The binder covers a surface made of two helices and a neighbouring strand and loop, where exposed hydrophobic side chains lie among charged ones. The target is a DUF3783 domain-containing protein from Proteocatella, possibly just one domain of it, and the binder is a helical minibinder of 65 residues. Every structure and outcome here is a computational prediction, and nothing has been measured in an assay.

Target sequence: MKKILLYGIDQQRISTISGIASGMSDELHVVKNQELSEKVIDILEKEAHPHFTEEPVRNLELCMFAGFDREGIFTFIEELRKTGIRRPVFATVTANNLEWNFEKVLVDVNQEHIEMQKMNSSETKND

Starting binder sequence: MKEIMRKIKKMEEKNGLKAGAINAVDEAIDKVEIKYSKEERKKLMDVGIDAAIEGSLEPIKKFLQ

Here is the predicted structure of the unmutated complex.
């Protein structure tokens, strides 16, 4: 039902995320390098595989929520915040990105993240 | 709280991809010098999550009104 797709995240953080997901009865799938070219919807239909198995070929990370409502996403991120680990780049499945290749989501969200960091670095403190 | 959301709105308007609003809010919360309560974090995160789910800036605009 509810599923979390992870890519590019180290084994230690995956273990922590897995513990939270298990406690919330959420499924966890670690996206494989060969799945980068698959559509998000096709990956979500697979049996979940919650274990680190290989080094990522893209130096990008993503934690993508599928089937979560607002409260579920907030609760998960709050549980993760309590752990103190470095939180990954987050996204959520939408009607638009469900039909995208996973790699497109991975690249686009990380590109947005990088661009936001660049804007923050170049702005003066004017608030 | 509104100051953070104004910054996020400005950035999201330029980039156009609303899927990353969750990250923008989460990171903005971490960077403030004054820590927010859980209730305050929820108010901010709900706006970012709603924007991501809807694929729209409307939740952010509504918060700022």
């Amino acid at each position: 039902m509810k599923k979390i797709l992870l890519y590019g995240i180290d084994q230690q953080r995956i273990s922590t995320i897995s513990g939270i997901a298990s406690g919330m009865s959420d499924e966890l799938h670690v996206v494989k390098n060969q799945e980068l070219s698959e559509k998000v919807i096709d990956i979500l239909e697979k049996e979940a595989h919650p274990h680190f198995t290989e080094e990522p070929v893209r130096n990008l990370e993503l934690c993508m929520f599928a089937g979560f409502d607002r409260e579920g996403i907030f609760t998960f991120i709050e549980e993760l915040r309590k752990t103190g680990i470095r939180r990954p780049v987050f996204a959520t499945v939408t009607a638009n990105n469900l039909e995208w290749n996973f790699e497109k989501v991975l690249v686009d969200v990380n590109q947005e993240h990088i661009e936001m960091q660049k804007m923050n670095s170049s702005e003066t403190k004017n608030d | 709280m509104k100051e953070i959301m104004r910054k996020i709105k400005k950035m999201e308007e330029k980039n156009g991809l609303k899927a990353g609003a969750i990250n923008a809010v989460d990171e903005a919360i971490d960077k403030v010098e004054i820590k927010y309560s859980k209730e305050e974090r929820k108010k901010l995160m709900d706006v970012g999550i709603d924007a991501a789910i809807e694929g729209s800036l409307e939740p952010i605009k509504k918060f700022l009104q």

Each candidate is built from the current lead and compared with it, beginning with the starting design. Residues numbered up to 65 are the binder's, and all those with higher numbers are the target's.

## Candidate 1: R41E

Our model suggests that R41E severely hinders recognition of the target. Arg41, in the binder's third helix, forms a salt bridge with the target's Glu78 and rests against Arg81 despite their shared charge. With glutamate there, no reliable complex emerges. The likely cost is turning an attraction to Glu78 into a repulsion. The starting design remains the current lead.

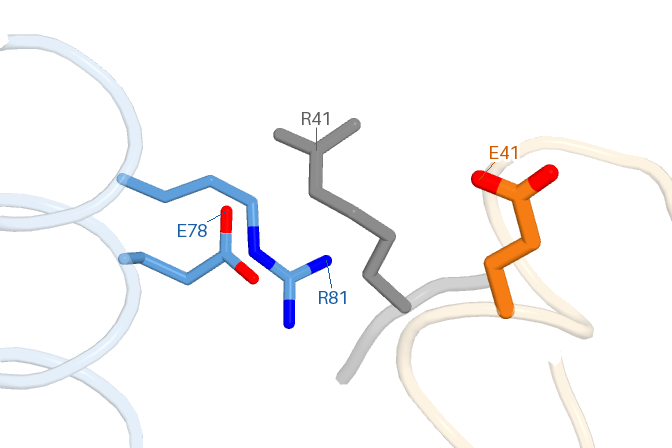
R41E beside the target's Glu78 and Arg81, with the old side chain in gray, the new one in orange and target residues in blue. These views use one predicted model apiece and draw its polar contacts as dashes; the text counts only contacts that most of the models share.

## Candidate 2: A52E

Here's my read on A52E: probably a gain in affinity, going by the prediction. Ala52, in the third helix, only grazes the target's Thr92 and Thr94. Glutamate reaches further, lying against Ala91 and Thr92 and hydrogen bonding to the Thr92 backbone, which plausibly anchors the helix to the strand. Elsewhere, the binder's Asn23 gains a hydrogen bond to His113, and Ile22 trades Phe90 for Ile73. A52E is carried forward.

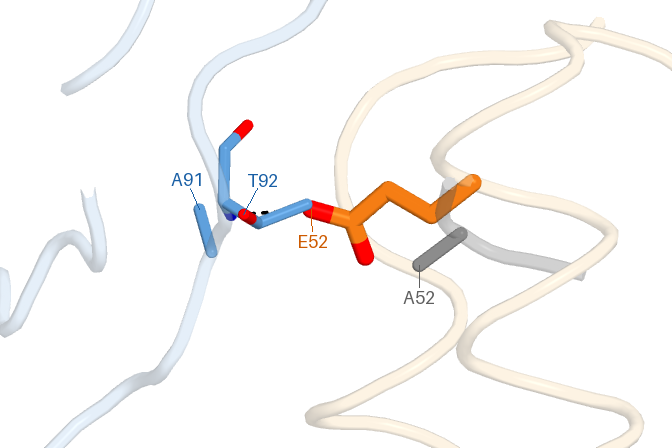
A52E with the target's Ala91 and Thr92.

## Candidate 3: E27R, A28L, D46K, E52K

Together, E27R, A28L, D46K and E52K are predicted to weaken binding greatly. In the current lead, Glu27 hydrogen bonds to the target's His113, Ala28 skims Met116, Asp46 pairs with Arg70, and Glu52 holds the Thr92 backbone. The candidate has no credible bound arrangement. Making these acidic residues basic could disrupt all of those polar links, but no single change can be blamed. None is kept.

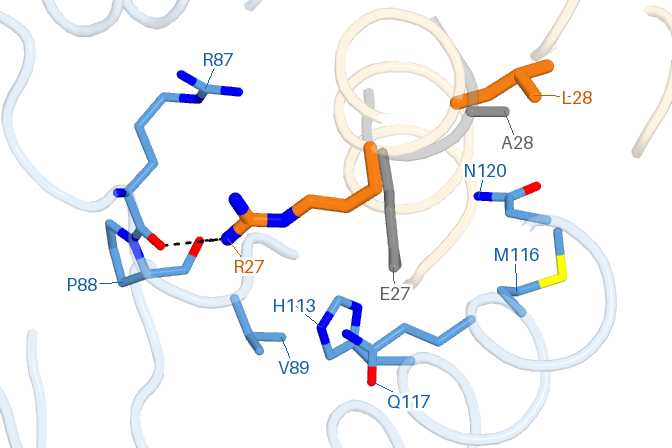
E27R and A28L, with target residues including His113, Met116 and Gln117.

## Candidate 4: K31R

Our calculations indicate that K31R is about neutral toward complex formation. In the second helix, lysine and arginine both lean on the target's Asn120, so the swap preserves charge and contact alike. The binder's Lys7 also comes to touch Glu123, without evident benefit. The current lead stays.

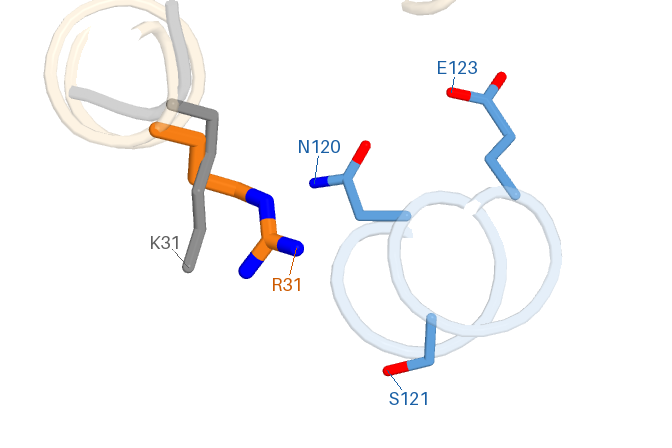
K31R near the target's Asn120, Ser121 and Glu123.

## Candidate 5: K18R, A19R, I49V, D50F

Our model suggests that combining K18R, A19R, I49V and D50F hinders recognition. In the binder's first loop, Arg19 gains a salt bridge to the target's Asp108, but Arg18 lacks the Asp108 contact and the backbone hydrogen bond to Glu112 that Lys18 has. In the third helix, Val49 keeps the contacts of Ile49, while Phe50 touches Arg70 without the salt bridge of Asp50. The lost polar links may outweigh the new one, though the effects cannot be separated. The set is dropped.

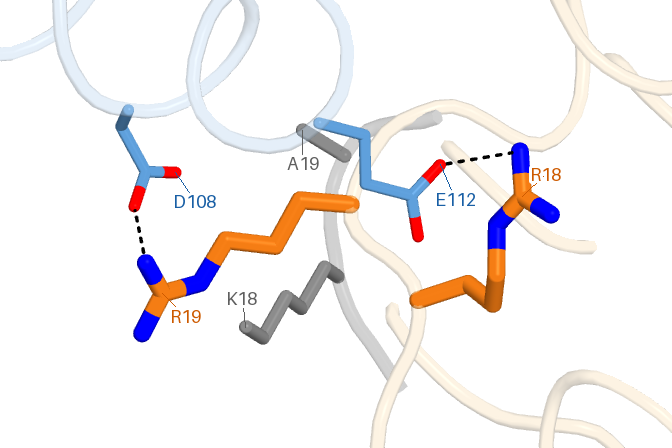
A19R and K18R with the target's Asp108 and Glu112, the old binder laid onto the new pose.

## Candidate 6: G55N

Here's my read on G55N: probably a large loss in affinity, as the model finds no dependable complex. Gly55 lies in the loop after the third helix and has no lasting contact with the target, so lost contacts cannot explain this. Glycine may allow a tight turn, or leave room that a side chain would crowd. Gly55 stays.

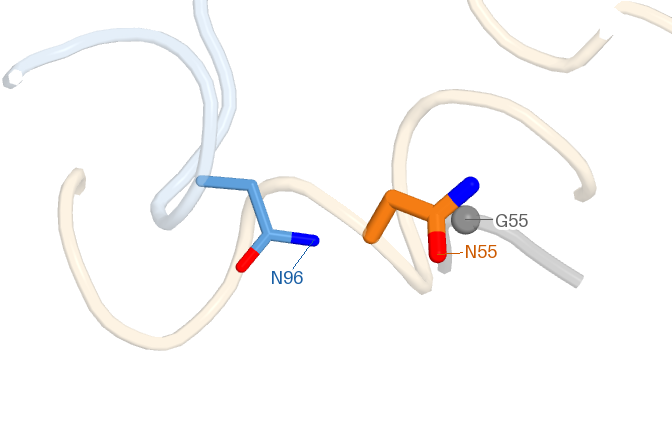
G55N near the target's Asn96, the variant laid onto the earlier design's pose.

## Candidate 7: N23D

N23D is predicted to leave binding essentially unchanged. Asn23, in the second helix, sits against the target's Val89 and Phe90 and hydrogen bonds to the Phe90 backbone and to His113. Aspartate keeps all of this and adds packing against His113. Similar shape and a shared ability to accept hydrogen bonds probably make the two interchangeable. The current lead keeps Asn23.

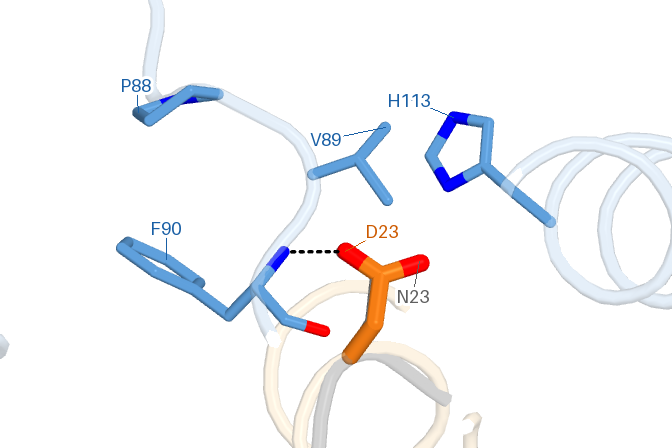
N23D among the target's Pro88, Val89, Phe90 and His113.

## Candidate 8: K38S

Our calculations indicate that K38S makes little difference to complex formation. Lys38, in the third helix, lies across the target's Phe74, whereas the short serine only brushes Phe74 and Glu78. The salt bridge from the binder's Asp46 to Arg70 also disappears. Neither contact seems essential here, and the change is not adopted.

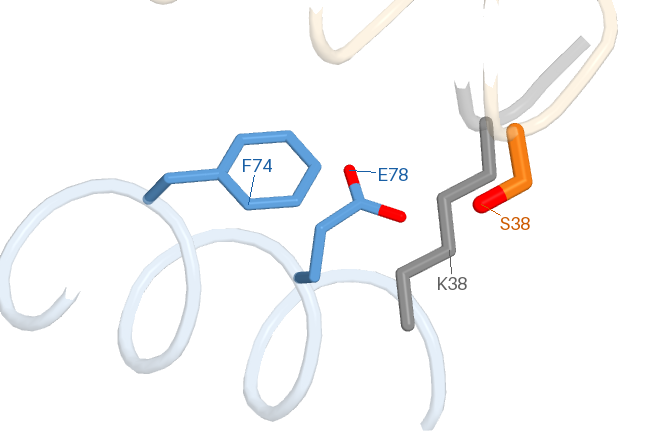
K38S beside the target's Phe74 and Glu78.

## Candidate 9: E12Y

Our model suggests that E12Y hinders recognition. Glu12, in the first helix, sits close to the like-charged Glu112 of the target. Tyrosine removes that repulsion but hardly reaches Glu112. The binder's Asn15 and Ala19 find new contacts, while Lys18 loses its backbone hydrogen bond to Glu112 and Ile22 leaves Ile73 and Thr92. That rearrangement may cost more than the charge relief is worth. The current lead is unchanged.

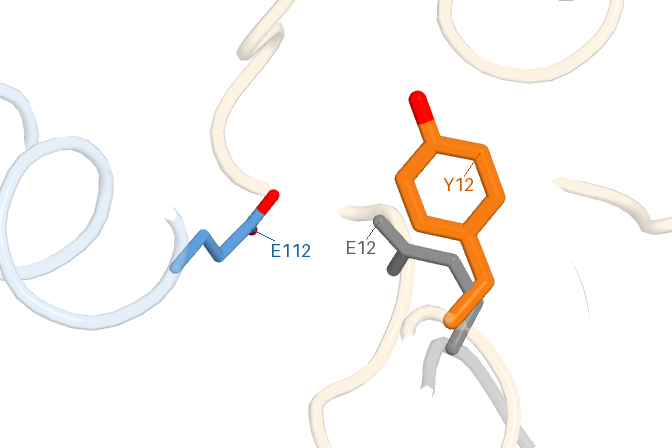
E12Y next to the target's Glu112.

## Candidate 10: I8Q, D30N, K38I, M45R

Here's my read on I8Q, D30N, K38I and M45R together: probably a large loss in affinity, with no convincing complex predicted. In the current lead, Ile8 touches the target's Met116, Asp30 forms salt bridges with Arg81 and Arg87, and Lys38 and Met45 cover Phe74. Placing a charge on that hydrophobic patch and neutralizing Asp30 are both plausible causes, but neither is tested alone. All four changes are discarded.

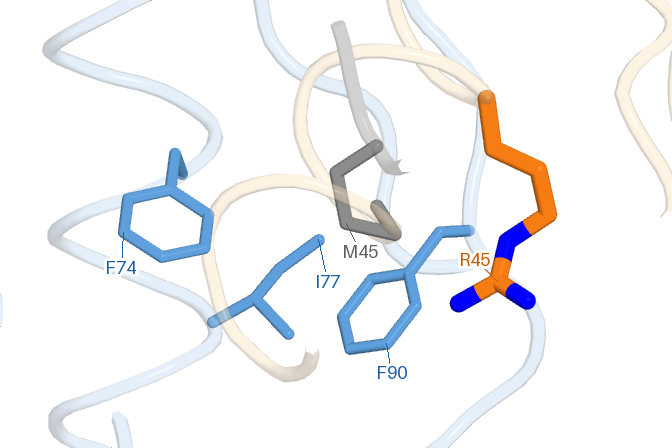
M45R with the target's Phe74, Ile77 and Phe90, the variant laid onto the earlier design's pose.

## Candidate 11: K42I

K42I is predicted to weaken binding. Lys42, in the third helix, both rests on the target's Phe74 and forms a salt bridge with Glu71. Isoleucine keeps only the Phe74 contact, and the binder's Arg41 now touches that ring too. The site appears to suit lysine's combination of a hydrocarbon stem and a charged tip. Lys42 stays.

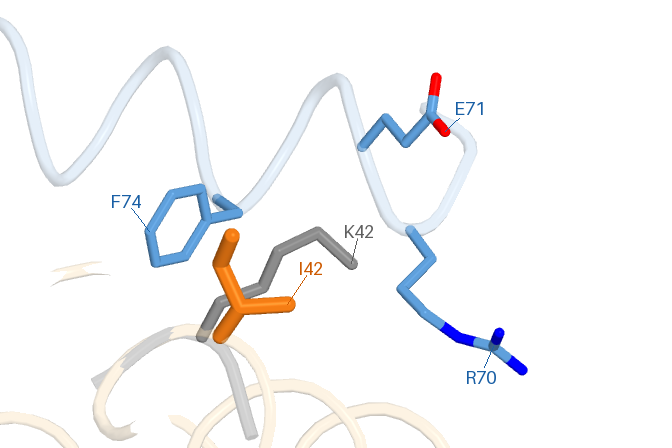
K42I with the target's Arg70, Glu71 and Phe74.

## Candidate 12: D46E

Our calculations indicate that D46E is roughly neutral toward complex formation. Asp46, in the third helix, contacts the target's Arg70 and forms a salt bridge with it. The longer glutamate keeps the contact, loses the bridge and approaches the like-charged Glu71. These contacts look poorer, yet the outcome hardly moves, which suggests some tolerance here. The current lead stands.

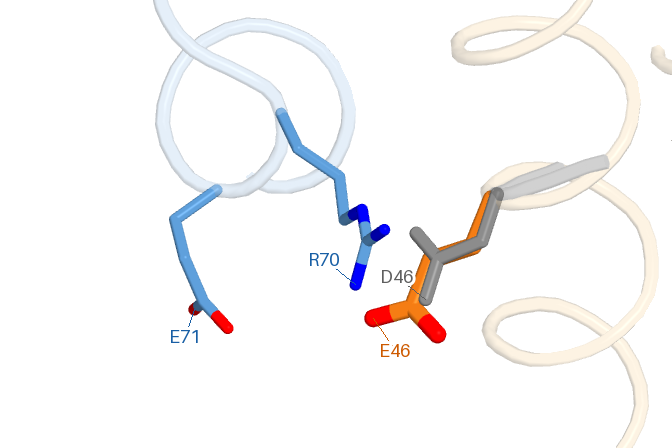
D46E beside the target's Arg70 and Glu71.

## Candidate 13: K7Y, E27Q, K31R, I60M

Our model suggests that K7Y, E27Q, K31R and I60M together enhance recognition. In the first helix, Lys7 touches only the target's Met119. Tyrosine spreads over Met116, Met119 and Asn120, and hydrogen bonds to Asn120 and the Met116 backbone. Gln27 keeps the hydrogen bond to His113 and shifts its packing from Gln117 to His113 and Met116. Arg31 still meets Asn120, and position 60, in the fourth helix, stays away from the interface. Meanwhile the binder's Lys18 lets go of Glu112.

Better coverage around Met116 is a reasonable explanation. K31R alone was neutral, but the other changes are not isolated, so the credit belongs to the set. All four enter the current lead.

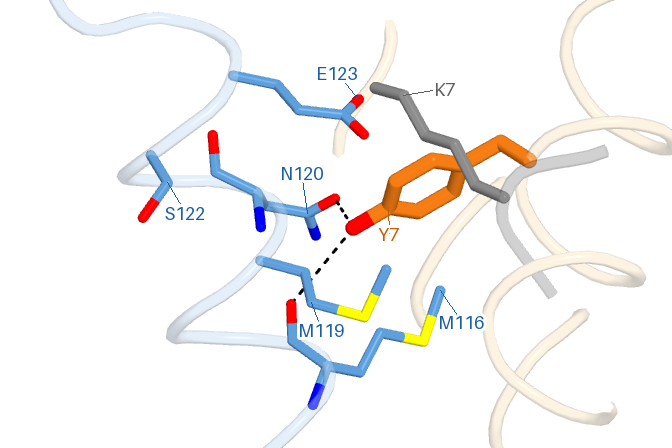
K7Y with target residues including Met116, Met119 and Asn120.

## Candidate 14: G20N, A24W, D50Y, E52F

Here's my read on G20N, A24W, D50Y and E52F together: probably a large loss in affinity, since the model cannot settle on a complex. In the current lead, Gly20 skirts the target's Val109 and Glu112, and Ala24 sits against Met116, so larger residues may not fit. The aromatic replacements also remove the groups with which Asp50 pairs with Arg70 and Glu52 bonds to the Thr92 backbone. Any of these could contribute, and none is carried forward.

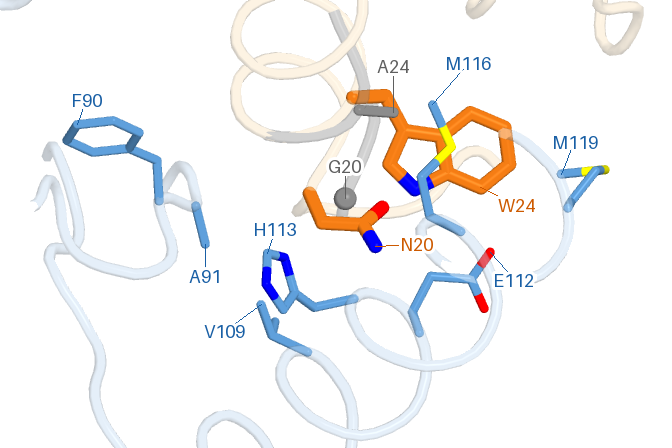
A24W and G20N, with target residues including Val109, Glu112, His113 and Met116.

## Candidate 15: E12F

E12F is predicted to strengthen binding. Phenylalanine replaces the repulsion between Glu12 and the target's Glu112 with direct packing against that residue. Along the same binder helix, Met11 and Asn15 now meet Glu115, with Asn15 leaving Glu112, and Tyr7 gains a hydrogen bond to the Met119 backbone.

Tyrosine also removed the charge and fared worse, so charge relief alone is an incomplete explanation. Phenylalanine may simply seat better without the hydroxyl, although the two were tried on different leads. E12F is carried forward.

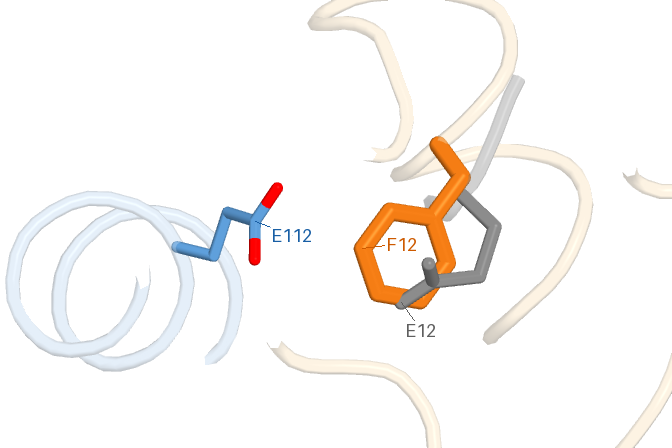
E12F next to the target's Glu112.

## Candidate 16: N23D

Our calculations indicate that N23D, now on the updated lead, is again about neutral toward complex formation. Aspartate preserves the packing against the target's Val89 and Phe90 and the hydrogen bonds to the Phe90 backbone and His113. Elsewhere, the binder's Ile8 gains contact with Met116 and Tyr7 loses its hydrogen bonding to Asn120. Asn23 is retained.

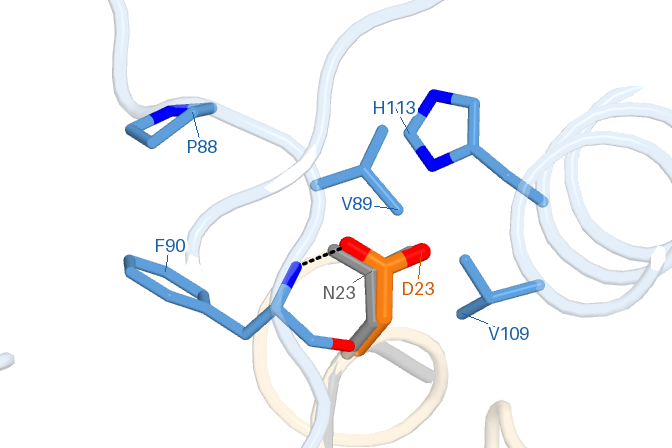
N23D with target residues including Val89, Phe90 and His113.

## Candidate 17: G20S

Our model suggests that G20S hinders recognition. Gly20, in the first loop, hydrogen bonds through its backbone to the target's Glu112. Serine keeps that bond, adds one to the Phe90 backbone and touches Ala91 and Val109, while the binder's Asn15 loses Glu115. The contacts do not account well for the decline; a side chain may strain or crowd this loop. Gly20 stays.

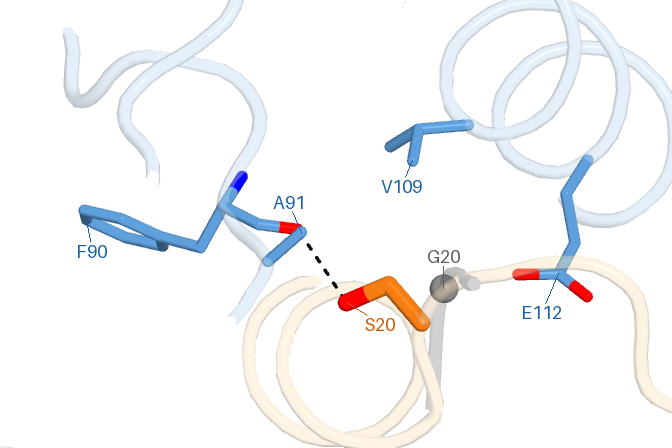
G20S among the target's Phe90, Ala91, Val109 and Glu112.

## Candidate 18: R41L, D46E, I49F, D50W

Here's my read on R41L, D46E, I49F and D50W together: probably a large loss in affinity, according to the model. All four lie in the third helix. Leu41 touches the target's Phe74 but gives up the salt bridge to Glu78, and Trp50 lies against Arg70 without pairing with its charge. Glu46 keeps a bridge to Arg70 but nears Glu71, Phe49 extends to Asp69, and the binder's Met45 slips off Ile77. Lost charge pairing is a plausible cause, consistent with R41E, though it is not isolated. The current lead is kept.

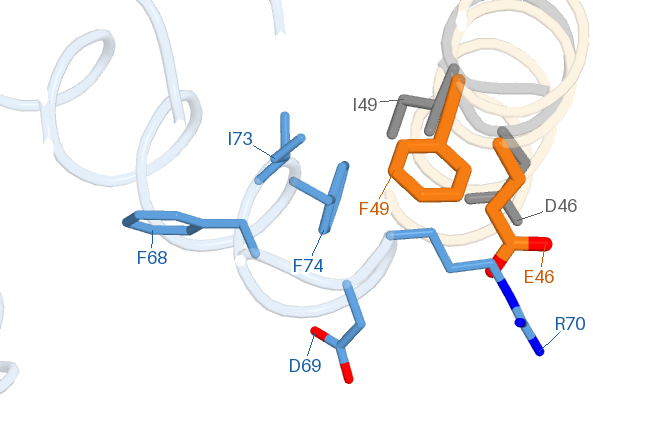
I49F and D46E, with target residues including Asp69, Arg70 and Ile73.

## Candidate 19: N23L

N23L is predicted to weaken binding. Leucine touches the target's Val89 and His113, but its side chain cannot make the hydrogen bonds that Asn23 forms with His113 and the Phe90 backbone. The binder's Asp26 also loses contact with Phe90, and Gln27 with Met116. Since aspartate is tolerated and leucine is not, hydrogen bonding probably matters more here than charge. The change is dropped.

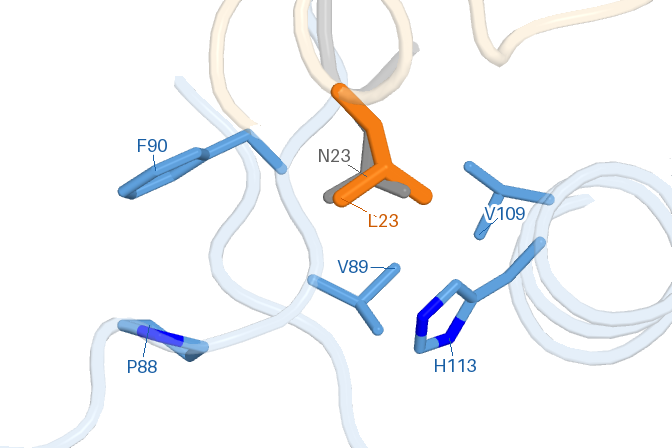
N23L with target residues including Val89, Phe90 and His113.

## What the predictions favor

The best design overall is candidate 15, which carries K7Y, E12F, E27Q, K31R, A52E and I60M. It is predicted to bind far better than the starting design, with a confidently modelled interface.

Final binder sequence: MKEIMRYIKKMFEKNGLKAGAINAVDQAIDRVEIKYSKEERKKLMDVGIDAEIEGSLEPMKKFLQ

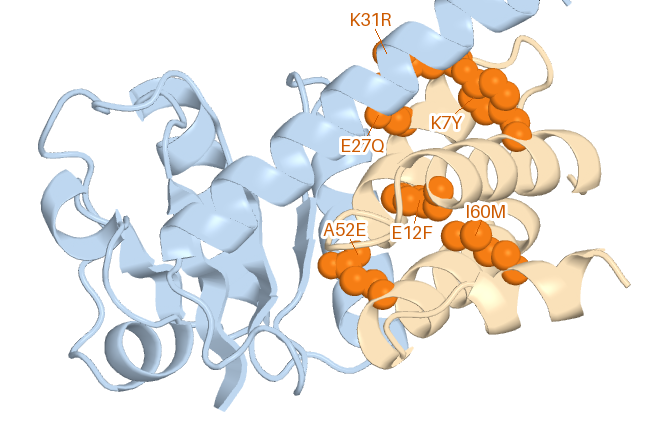
The whole final complex, with the target in pale blue, the binder in pale orange and side chains that differ from the start as orange spheres.

Along the target helix running from Arg70 to Arg81, the predictions favor matched charges around a hydrophobic centre. The binder's Arg41 pairs with Glu78 and Lys42 with Glu71, while Met45 and Ile49 cover Ile73, Phe74 and Ile77. Asp46 and Asp50 face Arg70, and Asp26 and Asp30 face Arg81 and Arg87. Single changes support the basic residues at 41 and 42, whereas the case for the others rests on contacts and combined changes.

At the target's strand, the model prefers side chains that hydrogen bond to the backbone: glutamate at binder position 52 for Thr92, and asparagine or aspartate at 23 for Phe90. On the helix from Glu112 to Asn120, it favors phenylalanine at 12 and, as part of a set, tyrosine at 7 and glutamine at 27, with Met11 and Ala24 also covering Met116. Binder positions 31, 38 and 46 tolerate the single substitutions tried.

The predictions argue against reversing the charge at 41, placing a hydrophobic residue at 23 or 42, and assuming that tyrosine can stand in for phenylalanine at 12. They also favor keeping the loop glycines at 20 and 55, where replacement is predicted to weaken binding even when, as at 20, it adds contacts.